# Substitutions in a minibinder against a Maritalea ACT domain-containing protein

Target, an ACT domain-containing protein from Maritalea (possibly one domain of it): MTSSNAKTDITDLLKHMDPQLDVQRYAFATVDPYVAASLDVVPTMSFIENEGVTLILPEEDAIKANIAHEFICQKITLQVHSALEAVGFMAAISNKLLDVGVPCNVVAGFYHDHLFIPVDKVETAMAALKELAG

Starting design, an 83-residue minibinder: GPMTIAERLRQLFDRLVSLYRADAPARRINKVRRGIVHVAAELDPGETVSLEAEYPDGSVVEVEFSGDEDPEAVVDAIPRRRR

Folding the sequences together gives this model.
């Protein structure tokens, strides 16, 4: 038996998501597993793929490590706790960003969802998210 | 598809040079050197990969891996950090 709030709290999630912009610049990379293992800091995200290990890390760290990188971006964290089974929350986010022409790259963390947005579209994304929150 | 052996060696060699530039601990350098040995060992006989990089002192270091050579010996000959 599900609680009365399990599915239907999308409006509350959107209203209270309180998007927070991180001023840090990030970049995406794909690297050999031995390169990934050689990092002296934990990357913001790592994900093993057949093609290599995908990394998200601060742009300055990629430069210092001599790692080819792309998609210079900033991180917007949604302050509500991530509901890994929530229906419709990220769909609403993605649709809103689509409406304003902003690409949306999501990392669903254990506690929060994080959006990685191109640096030239971050102000537009923040405005759209605040509008969606009401 | 998956990175080629040449692409992996390119990344590893670039990483090695960056670790020398940062005066990184030997354990981290050795992990990358082991990675180079591991990846170079997958070259077929007759296959070669040539790499070059600028070292911290501005010199250019060139290295060639071959499926016909012991990759450990090649890695051992790679110049270490320049002051």
């Amino acid at each position: 038996m599900t609680s009365s709030n399990a599915k239907t709290d999308i409006t509350d999630l959107l209203k209270h998501m309180d998007p927070q912009l991180d001023v840090q610049r990030y970049a995406f990379a794909t690297v050999d597993p031995y390169v990934a293992a050689s990092l002296d800091v934990v990357p913001t995200m790592s994900f093993i793929e057949n093609e290599g290990v995908t990394l998200i890390l601060p742009e300055e760290d990629a430069i210092k490590a001599n790692i080819a990188h792309e998609f210079i971006c900033q991180k917007i964290t949604l302050q509500v706790h991530s509901a890994l089974e929530a229906v419709g929350f990220m769909a609403a986010i993605s649709n809103k960003l689509l409406d304003v022409g902003v690409p949306c790259n999501v990392v669903a963390g254990f506690y929060h969802d994080h959006l990685f947005i191109p640096v030239d579209k971050v102000e537009t994304a923040m405005a759209a998210l605040k509008e969606l929150a009401g | 598809g998956p990175m080629t052996i040449a692409e992996r060696l390119r990344q590893l060699f670039d990483r090695l040079v960056s670790l020398y530039r940062a005066d990184a601990p030997a354990r981290r350098i050795n992990k990358v050197r082991r990675g180079i040995v591991h990846v170079a060992a997958e070259l077929d006989p007759g296959e070669t990969v040539s790499l070059e990089a600028e070292y911290p002192d501005g010199s250019v270091v060139e290295v060639e891996f071959s499926g016909d050579e012991d990759p450990e010996a090649v890695v051992d000959a790679i110049p270490r950090r320049r002051r």

The target site includes a short helix bearing Tyr34, Val35, Ala37 and Ser38, flanked by the acidic loop residues Asp32 and Asp40. Strand residues Thr30 and Val31 lie nearby, as do Ala65 and Asn66. The binder meets this surface mainly with two helices. Nothing here has been assayed: all structures and effects on binding are model predictions.

## Alanine at 3, valine at 31

Binding is evaluated for alanine in place of the binder's Met3 and valine in place of Lys31, which together are predicted to hurt it. In the starting design, loop residue Met3 rests on target Val31 and Asp32, while Lys31, in the second helix, lies against target Ala37. Both side chains become shorter, but the variant cannot be placed reliably on the target, so the cause is unresolved.

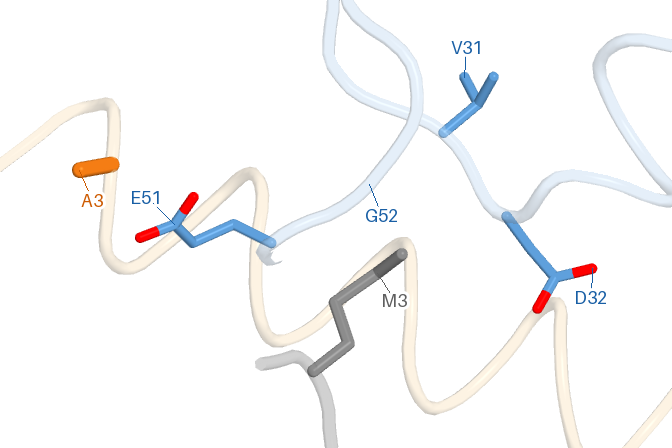
Alanine in place of binder Met3, overlaid on the earlier pose near target Val31 and Asp32, with the old side chain gray, the new one orange and target residues blue. These views use one predicted model apiece and draw its polar contacts as dashes; the text counts only contacts that most of the models share.

## Threonine at 8, asparagine at 28

Predicted binding worsens with threonine in place of the binder's Arg8 and asparagine in place of Arg28. Arg8, in the first helix, forms a salt bridge with target Asp32. Arg28, in the second, hydrogen-bonds to the target's Ser38 backbone and touches Asp40. The new pose is uncertain, but short, neutral side chains probably serve these acidic flanks less well.

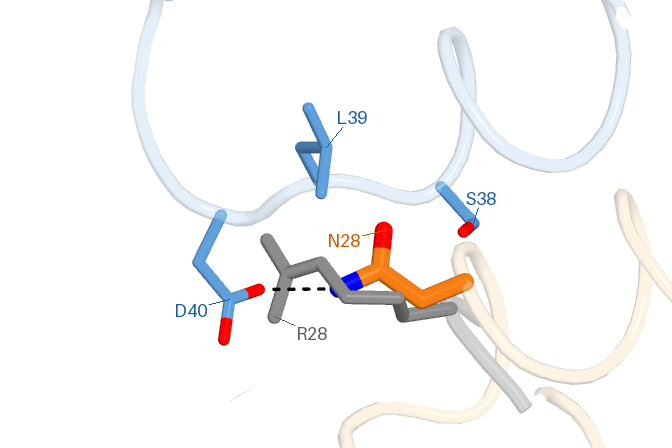
Asparagine in place of binder Arg28, with target Ser38, Leu39 and Asp40.

## Histidine at 12, lysine at 15

With histidine in place of the binder's Leu12 and lysine in place of Arg15, the starting design is expected to remain the better binder. Both positions lie in the first helix. Leu12 covers target Tyr34 and Val35, while Arg15 contacts target Val35 and Ala65 and hydrogen-bonds to Ser38. No dependable pose emerges, though polar histidine may suit the greasy patch poorly.

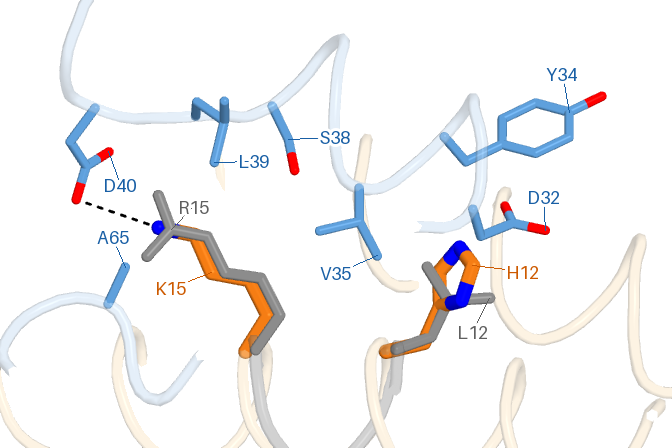
Histidine in place of binder Leu12 and lysine in place of Arg15, around target Tyr34, Val35, Ser38 and Ala65.

## Valine at 31, isoleucine at 32

The variant with valine in place of the binder's Lys31 and isoleucine in place of Val32 is predicted to bind more tightly than the starting design. The new valine touches target Ser38 as well as Ala37. The isoleucine sits against target Val35 and Ser38, where its predecessor only grazed Ser38. Better nonpolar packing along the target helix plausibly outweighs the lost contact between binder Leu12 and target Tyr34. Both substitutions carry forward in the best design so far.

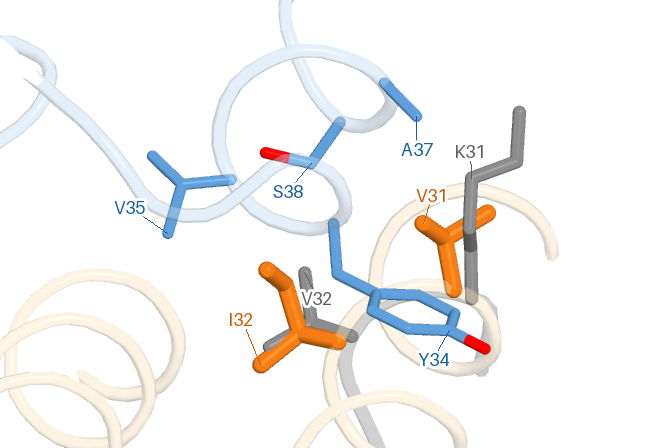
Valine in place of binder Lys31 and isoleucine in place of Val32, with target Val35, Ala37 and Ser38.

## Alanine at 3, glutamine at 15

Given alanine in place of Met3 and glutamine in place of Arg15, the binder is expected to bind far worse. In the best design so far, Met3 touches target Val31, and Arg15 hydrogen-bonds to both the backbone and side chain of target Ser38. With no trustworthy pose for the variant, the decline cannot be traced to either position.

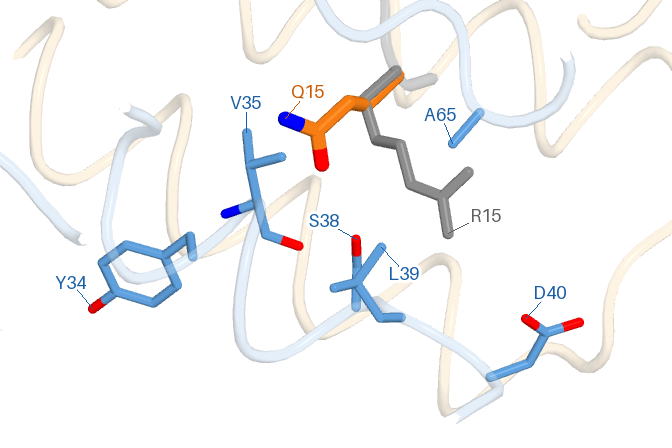
Glutamine in place of binder Arg15, overlaid on the earlier pose near target Val35, Ser38 and Ala65.

## Asparagine at 11, glutamate at 15, glutamine at 28

A binder with asparagine in place of Gln11, glutamate in place of Arg15 and glutamine in place of Arg28 is predicted to show much weaker binding. Gln11, in the first helix, hydrogen-bonds to the target backbone at Thr30 and Asp32, which shorter asparagine may not reach. The other substitutions make the binder more negative near target Asp40. The pose is unresolved, so both explanations are tentative.

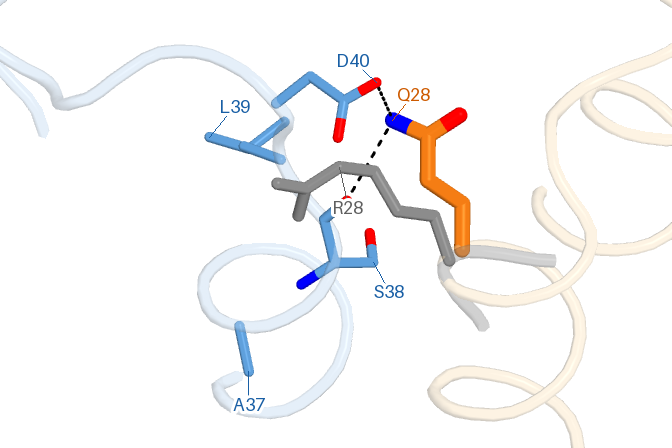
Glutamine in place of binder Arg28, with target Ser38, Leu39 and Asp40.

## Alanine at 11 and 39

Alanine in place of both Gln11 and Val39 of the binder is predicted to hurt binding severely. Alanine lacks the amide with which Gln11 bonds to the target backbone. Val39, in the second helix, only brushes target Asp32. Losing the amide seems the likelier cause, although the substitutions are not separated and the variant's placement is unreliable.

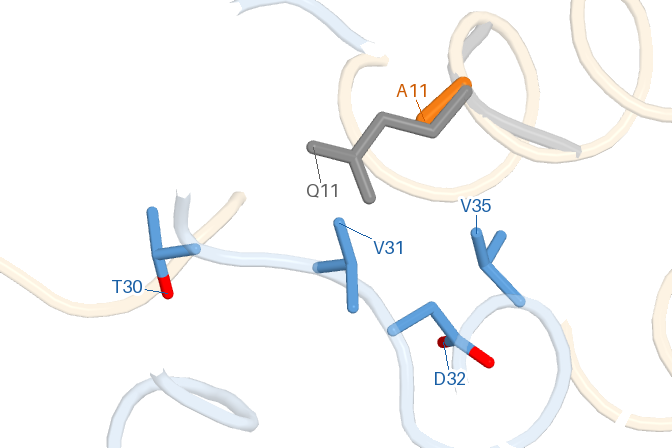
Alanine in place of binder Gln11, overlaid on the earlier pose near target Thr30, Val31 and Asp32.

## Glutamine at 15, alanine at 31

Modelled binding worsens with glutamine in place of the binder's Arg15 and alanine in place of Val31. The glutamine keeps contact with target Val35 but hydrogen-bonds to the backbone of Ala65 and Asn66 instead of Ser38. Binder Arg28 gains a salt bridge with target Asp40, while binder Asp14, Ser18 and Arg28 lose hydrogen bonds to target Asn66, Ala65 and Leu39, respectively. The alanine gives up valine's packing against target Ala37 and Ser38 and merely skims Tyr34, which may explain the decline.

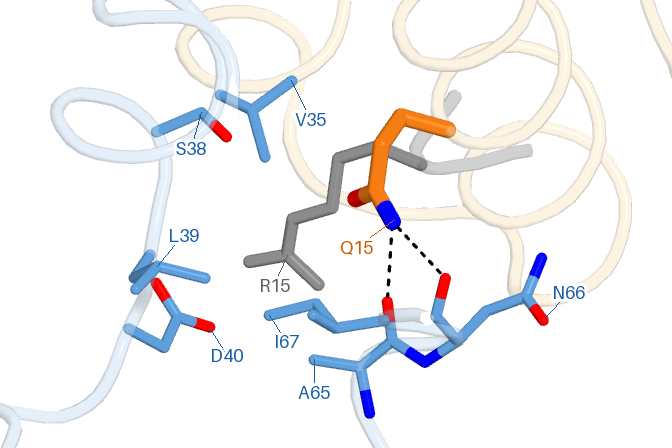
Glutamine in place of binder Arg15, with target Val35, Ser38, Ala65 and Asn66.

## Glutamate at 8, valine at 14, histidine at 18

Against a variant with glutamate in place of Arg8, valine in place of Asp14 and histidine in place of Ser18, the best design so far is expected to be much the better binder. Along the binder's first helix, Arg8 pairs with target Asp32, Asp14 bonds to Asn66, and Ser18 bonds to the Ala65 backbone. Glutamate would turn the attraction to Asp32 into repulsion, a plausible cause that the uncertain pose cannot confirm.

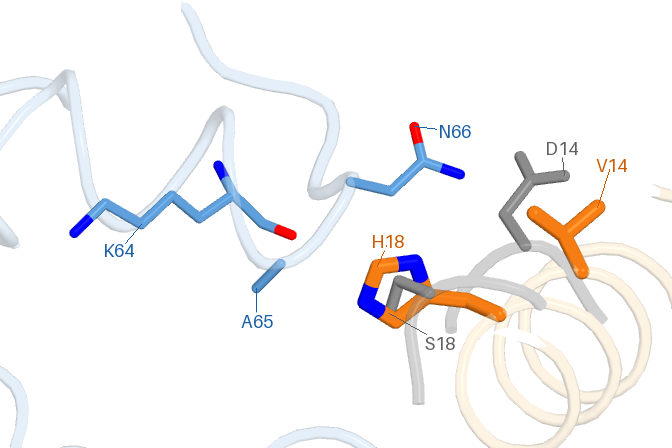
Valine in place of binder Asp14 and histidine in place of Ser18, with target Lys64, Ala65 and Asn66.

## Glutamine at 15, glutamate at 27, valine at 38

The variant with glutamine in place of the binder's Arg15, glutamate in place of Arg27 and valine in place of His38 is predicted to bind more tightly than the best design so far. The glutamine again bonds to the target backbone at Ala65 and Asn66, with the same gains and losses nearby, including the salt bridge from binder Arg28 to target Asp40. This time binder Val31 is retained, which supports blaming its removal for the earlier decline.

In the second helix, the new valine takes over histidine's contact with target Tyr34, offering the ring a nonpolar surface. Position 27 makes no lasting target contact in either form. No substitution can be credited alone, and all three carry forward.

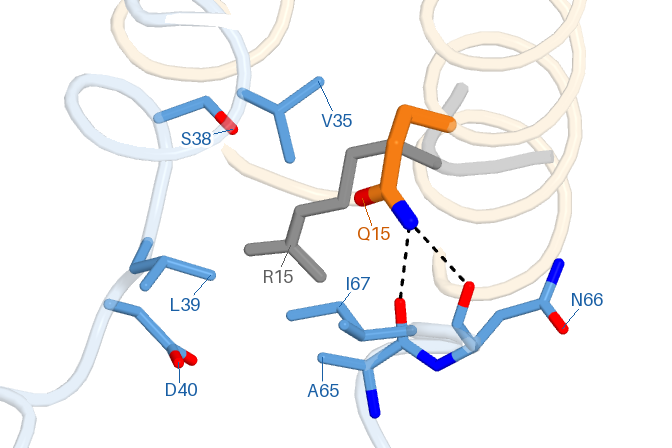
Glutamine in place of binder Arg15, shown among target Val35, Asp40, Ala65 and Asn66.

## Tyrosine at 3, histidine at 28, asparagine at 35

If the binder receives tyrosine in place of Met3, histidine in place of Arg28 and asparagine in place of Gly35, it is expected to bind far worse. Met3 now touches target Asp32. Histidine, short and mostly neutral, is a poor substitute for Arg28 opposite target Asp40. Gly35, in the second helix, lies close to target Tyr34, so a side chain there might crowd the ring. No reliable pose is available to test these ideas.

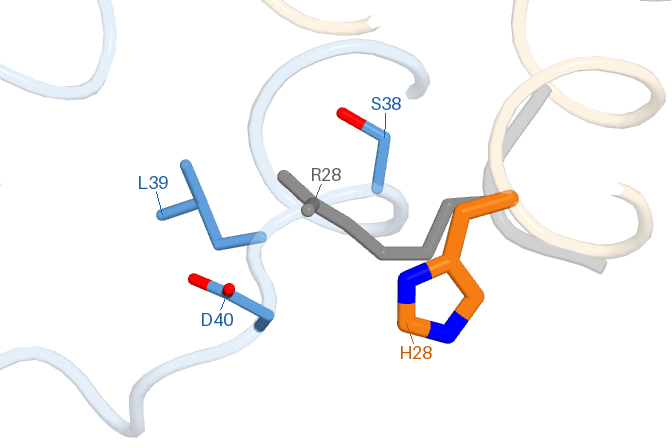
Histidine in place of binder Arg28, overlaid on the earlier pose near target Ser38, Leu39 and Asp40.

## Lysine at 28, asparagine at 31

The variant with lysine in place of the binder's Arg28 and asparagine in place of Val31 shows much weaker computed binding. Lysine keeps the salt bridge with target Asp40, and its backbone partner shifts from Ser38 to Leu39. Asparagine trades valine's packing against target Tyr34, Ala37 and Ser38 for hydrogen bonds to the Tyr34 backbone and Ser38. Binder Met3 also leaves target Asp32. The new bonds may not repay the lost nonpolar contact and the cost of stripping water from an amide.

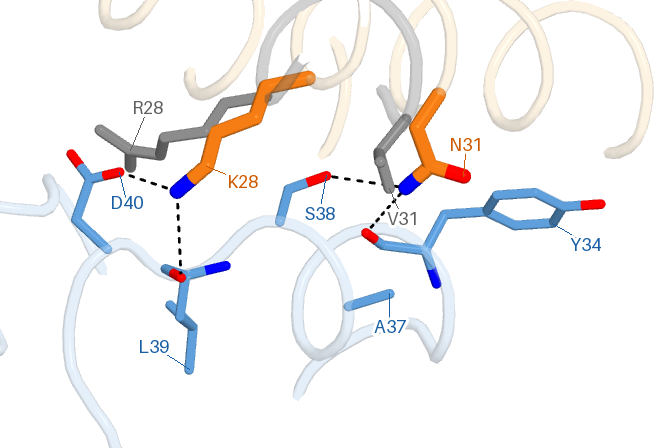
Lysine in place of binder Arg28 and asparagine in place of Val31, with target Tyr34, Ser38, Leu39 and Asp40.

## Methionine at 32, isoleucine at 34

Methionine in place of the binder's Ile32 and isoleucine in place of Arg34 are predicted to hurt binding greatly. Methionine retains target Val35 but loses Ser38. Arg34, in the second helix, lies against target Tyr34, which the shorter isoleucine scarcely reaches. Binder Leu12 also loses target Val35. Shape, and not hydrophobicity alone, appears to matter along this helix.

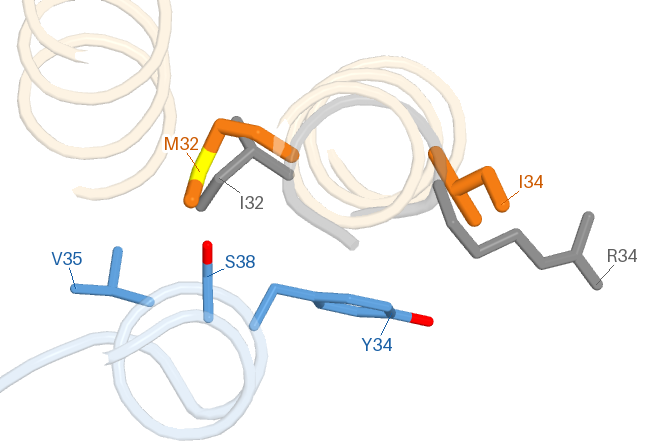
Methionine in place of binder Ile32 and isoleucine in place of Arg34, with target Tyr34, Val35 and Ser38.

## Leucine at 11 and 38

Predicted binding worsens sharply with leucine in place of both Gln11 and Val38 of the binder. Leucine cannot reproduce glutamine's hydrogen bonds to the target backbone, and at position 38 it adds bulk beside target Tyr34. The pose is undetermined, but every variant replacing Gln11 has fared much worse, suggesting that its length and amide both matter.

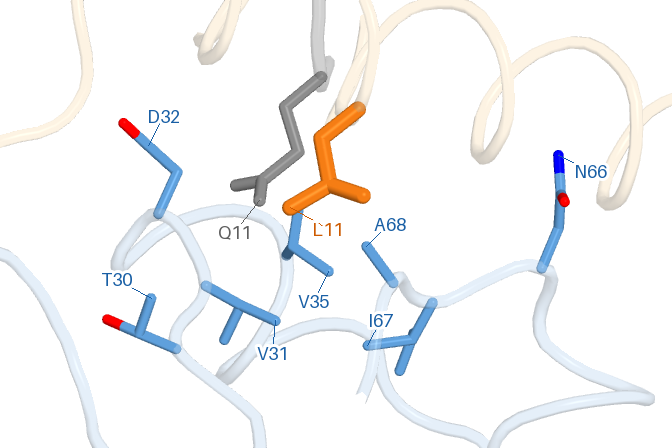
Leucine in place of binder Gln11, with target Thr30, Val31, Asp32 and Val35.

## Alanine at 3, glutamine at 14

With alanine in place of the binder's Met3 and glutamine in place of Asp14, the best design so far is expected to be outperformed. Position 3 leaves target Asp32 and lightly touches the loop at Asn50 and Glu51, and the backbone of binder Gly1 gains a hydrogen bond to target Glu51. Position 14 gives up a marginal contact with target Asn66. Binder Gln11 loses its bond to target Thr30, and binder Leu12 its contact with target Val35.

These mixed changes do not clearly explain the gain, though removing a negative charge may help near an acidic site. Alanine at 3 appeared in two poorer variants, so its effect may depend on the accompanying residues. Both substitutions carry forward.

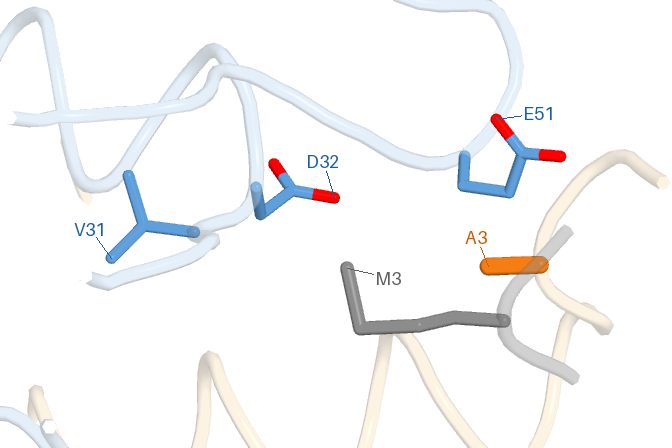
Alanine in place of binder Met3, with target Val31, Asp32 and Glu51.

## Phenylalanine at 15, glutamine at 42

The variant with phenylalanine in place of the binder's Gln15 and glutamine in place of Glu42 is predicted to bind far more loosely than the best design so far. The bulky ring cannot make glutamine's hydrogen bonds to the target backbone at Ala65 and Asn66. Glu42, in the second helix, has no persistent target contact, so position 15 is the likelier cause, although the variant's pose is uncertain.

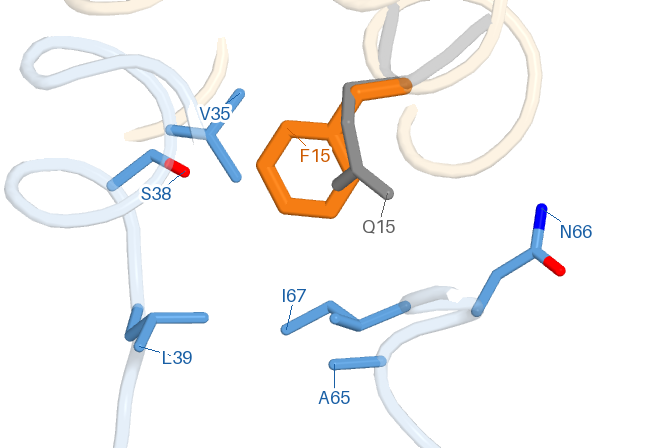
Phenylalanine in place of binder Gln15, overlaid on the earlier pose near target Val35, Ala65 and Asn66.

## Serine at 3, threonine at 12

Given serine in place of Ala3 and threonine in place of Leu12, the binder is expected to bind much worse. Ala3 only grazes target Asn50 and Glu51, whereas Leu12 rests against target Asp32. Smaller, polar threonine may leave a gap or unsettle the first helix, but the model offers no firm pose to show this.

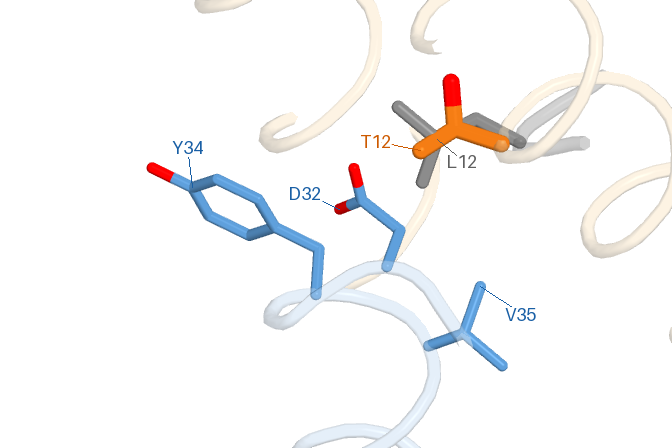
Threonine in place of binder Leu12, overlaid on the earlier pose near target Asp32, Tyr34 and Val35.

## The final design and what the target favors

The best design overall is the variant that added alanine at 3 and glutamine at 14: GPATIAERLRQLFQQLVSLYRADAPAERINVIRRGIVVVAAELDPGETVSLEAEYPDGSVVEVEFSGDEDPEAVVDAIPRRRR

It also carries Gln15, Glu27, Val31, Ile32 and Val38. It is predicted to bind far better than the starting design, and its interface is modelled with confidence.

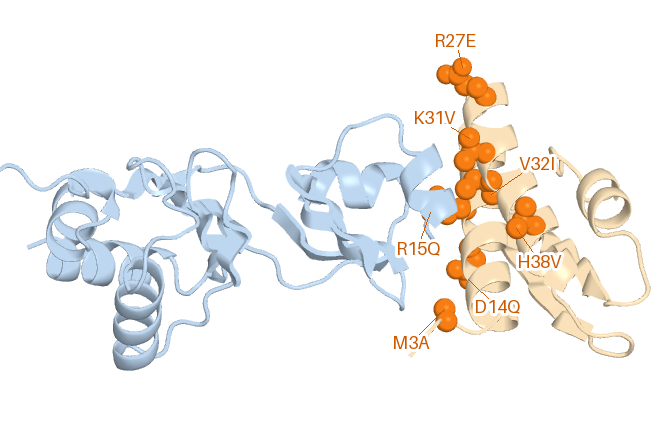
The final complex, with the target pale blue, the binder pale orange and side chains that differ from the start as orange spheres.

The predictions favor a nonpolar center with polar anchors around it, although every variant combines substitutions and individual roles remain inferred. Branched binder residues Val31, Ile32 and Val38 fit the target helix from Tyr34 to Ser38, helped by the long side chain of binder Arg34 and by Leu12 against target Asp32. Binder Arg8 and Arg28 supply positive charge opposite target Asp32 and Asp40. Binder Gln11 and Gln15 offer amides to the target backbone, at Asp32 and at Ala65 and Asn66, respectively. Alanine at binder position 3 accompanies an added bond from the binder's N-terminus to target Glu51.

The predictions disfavor neutral or acidic residues at binder positions 8 and 28, shorter or nonpolar ones at 11, polar ones at 12, an aromatic ring at 15, and a smaller or polar replacement for valine at 31. Added hydrogen bonds or greasier side chains are not expected to help if they cost close packing against the target helix.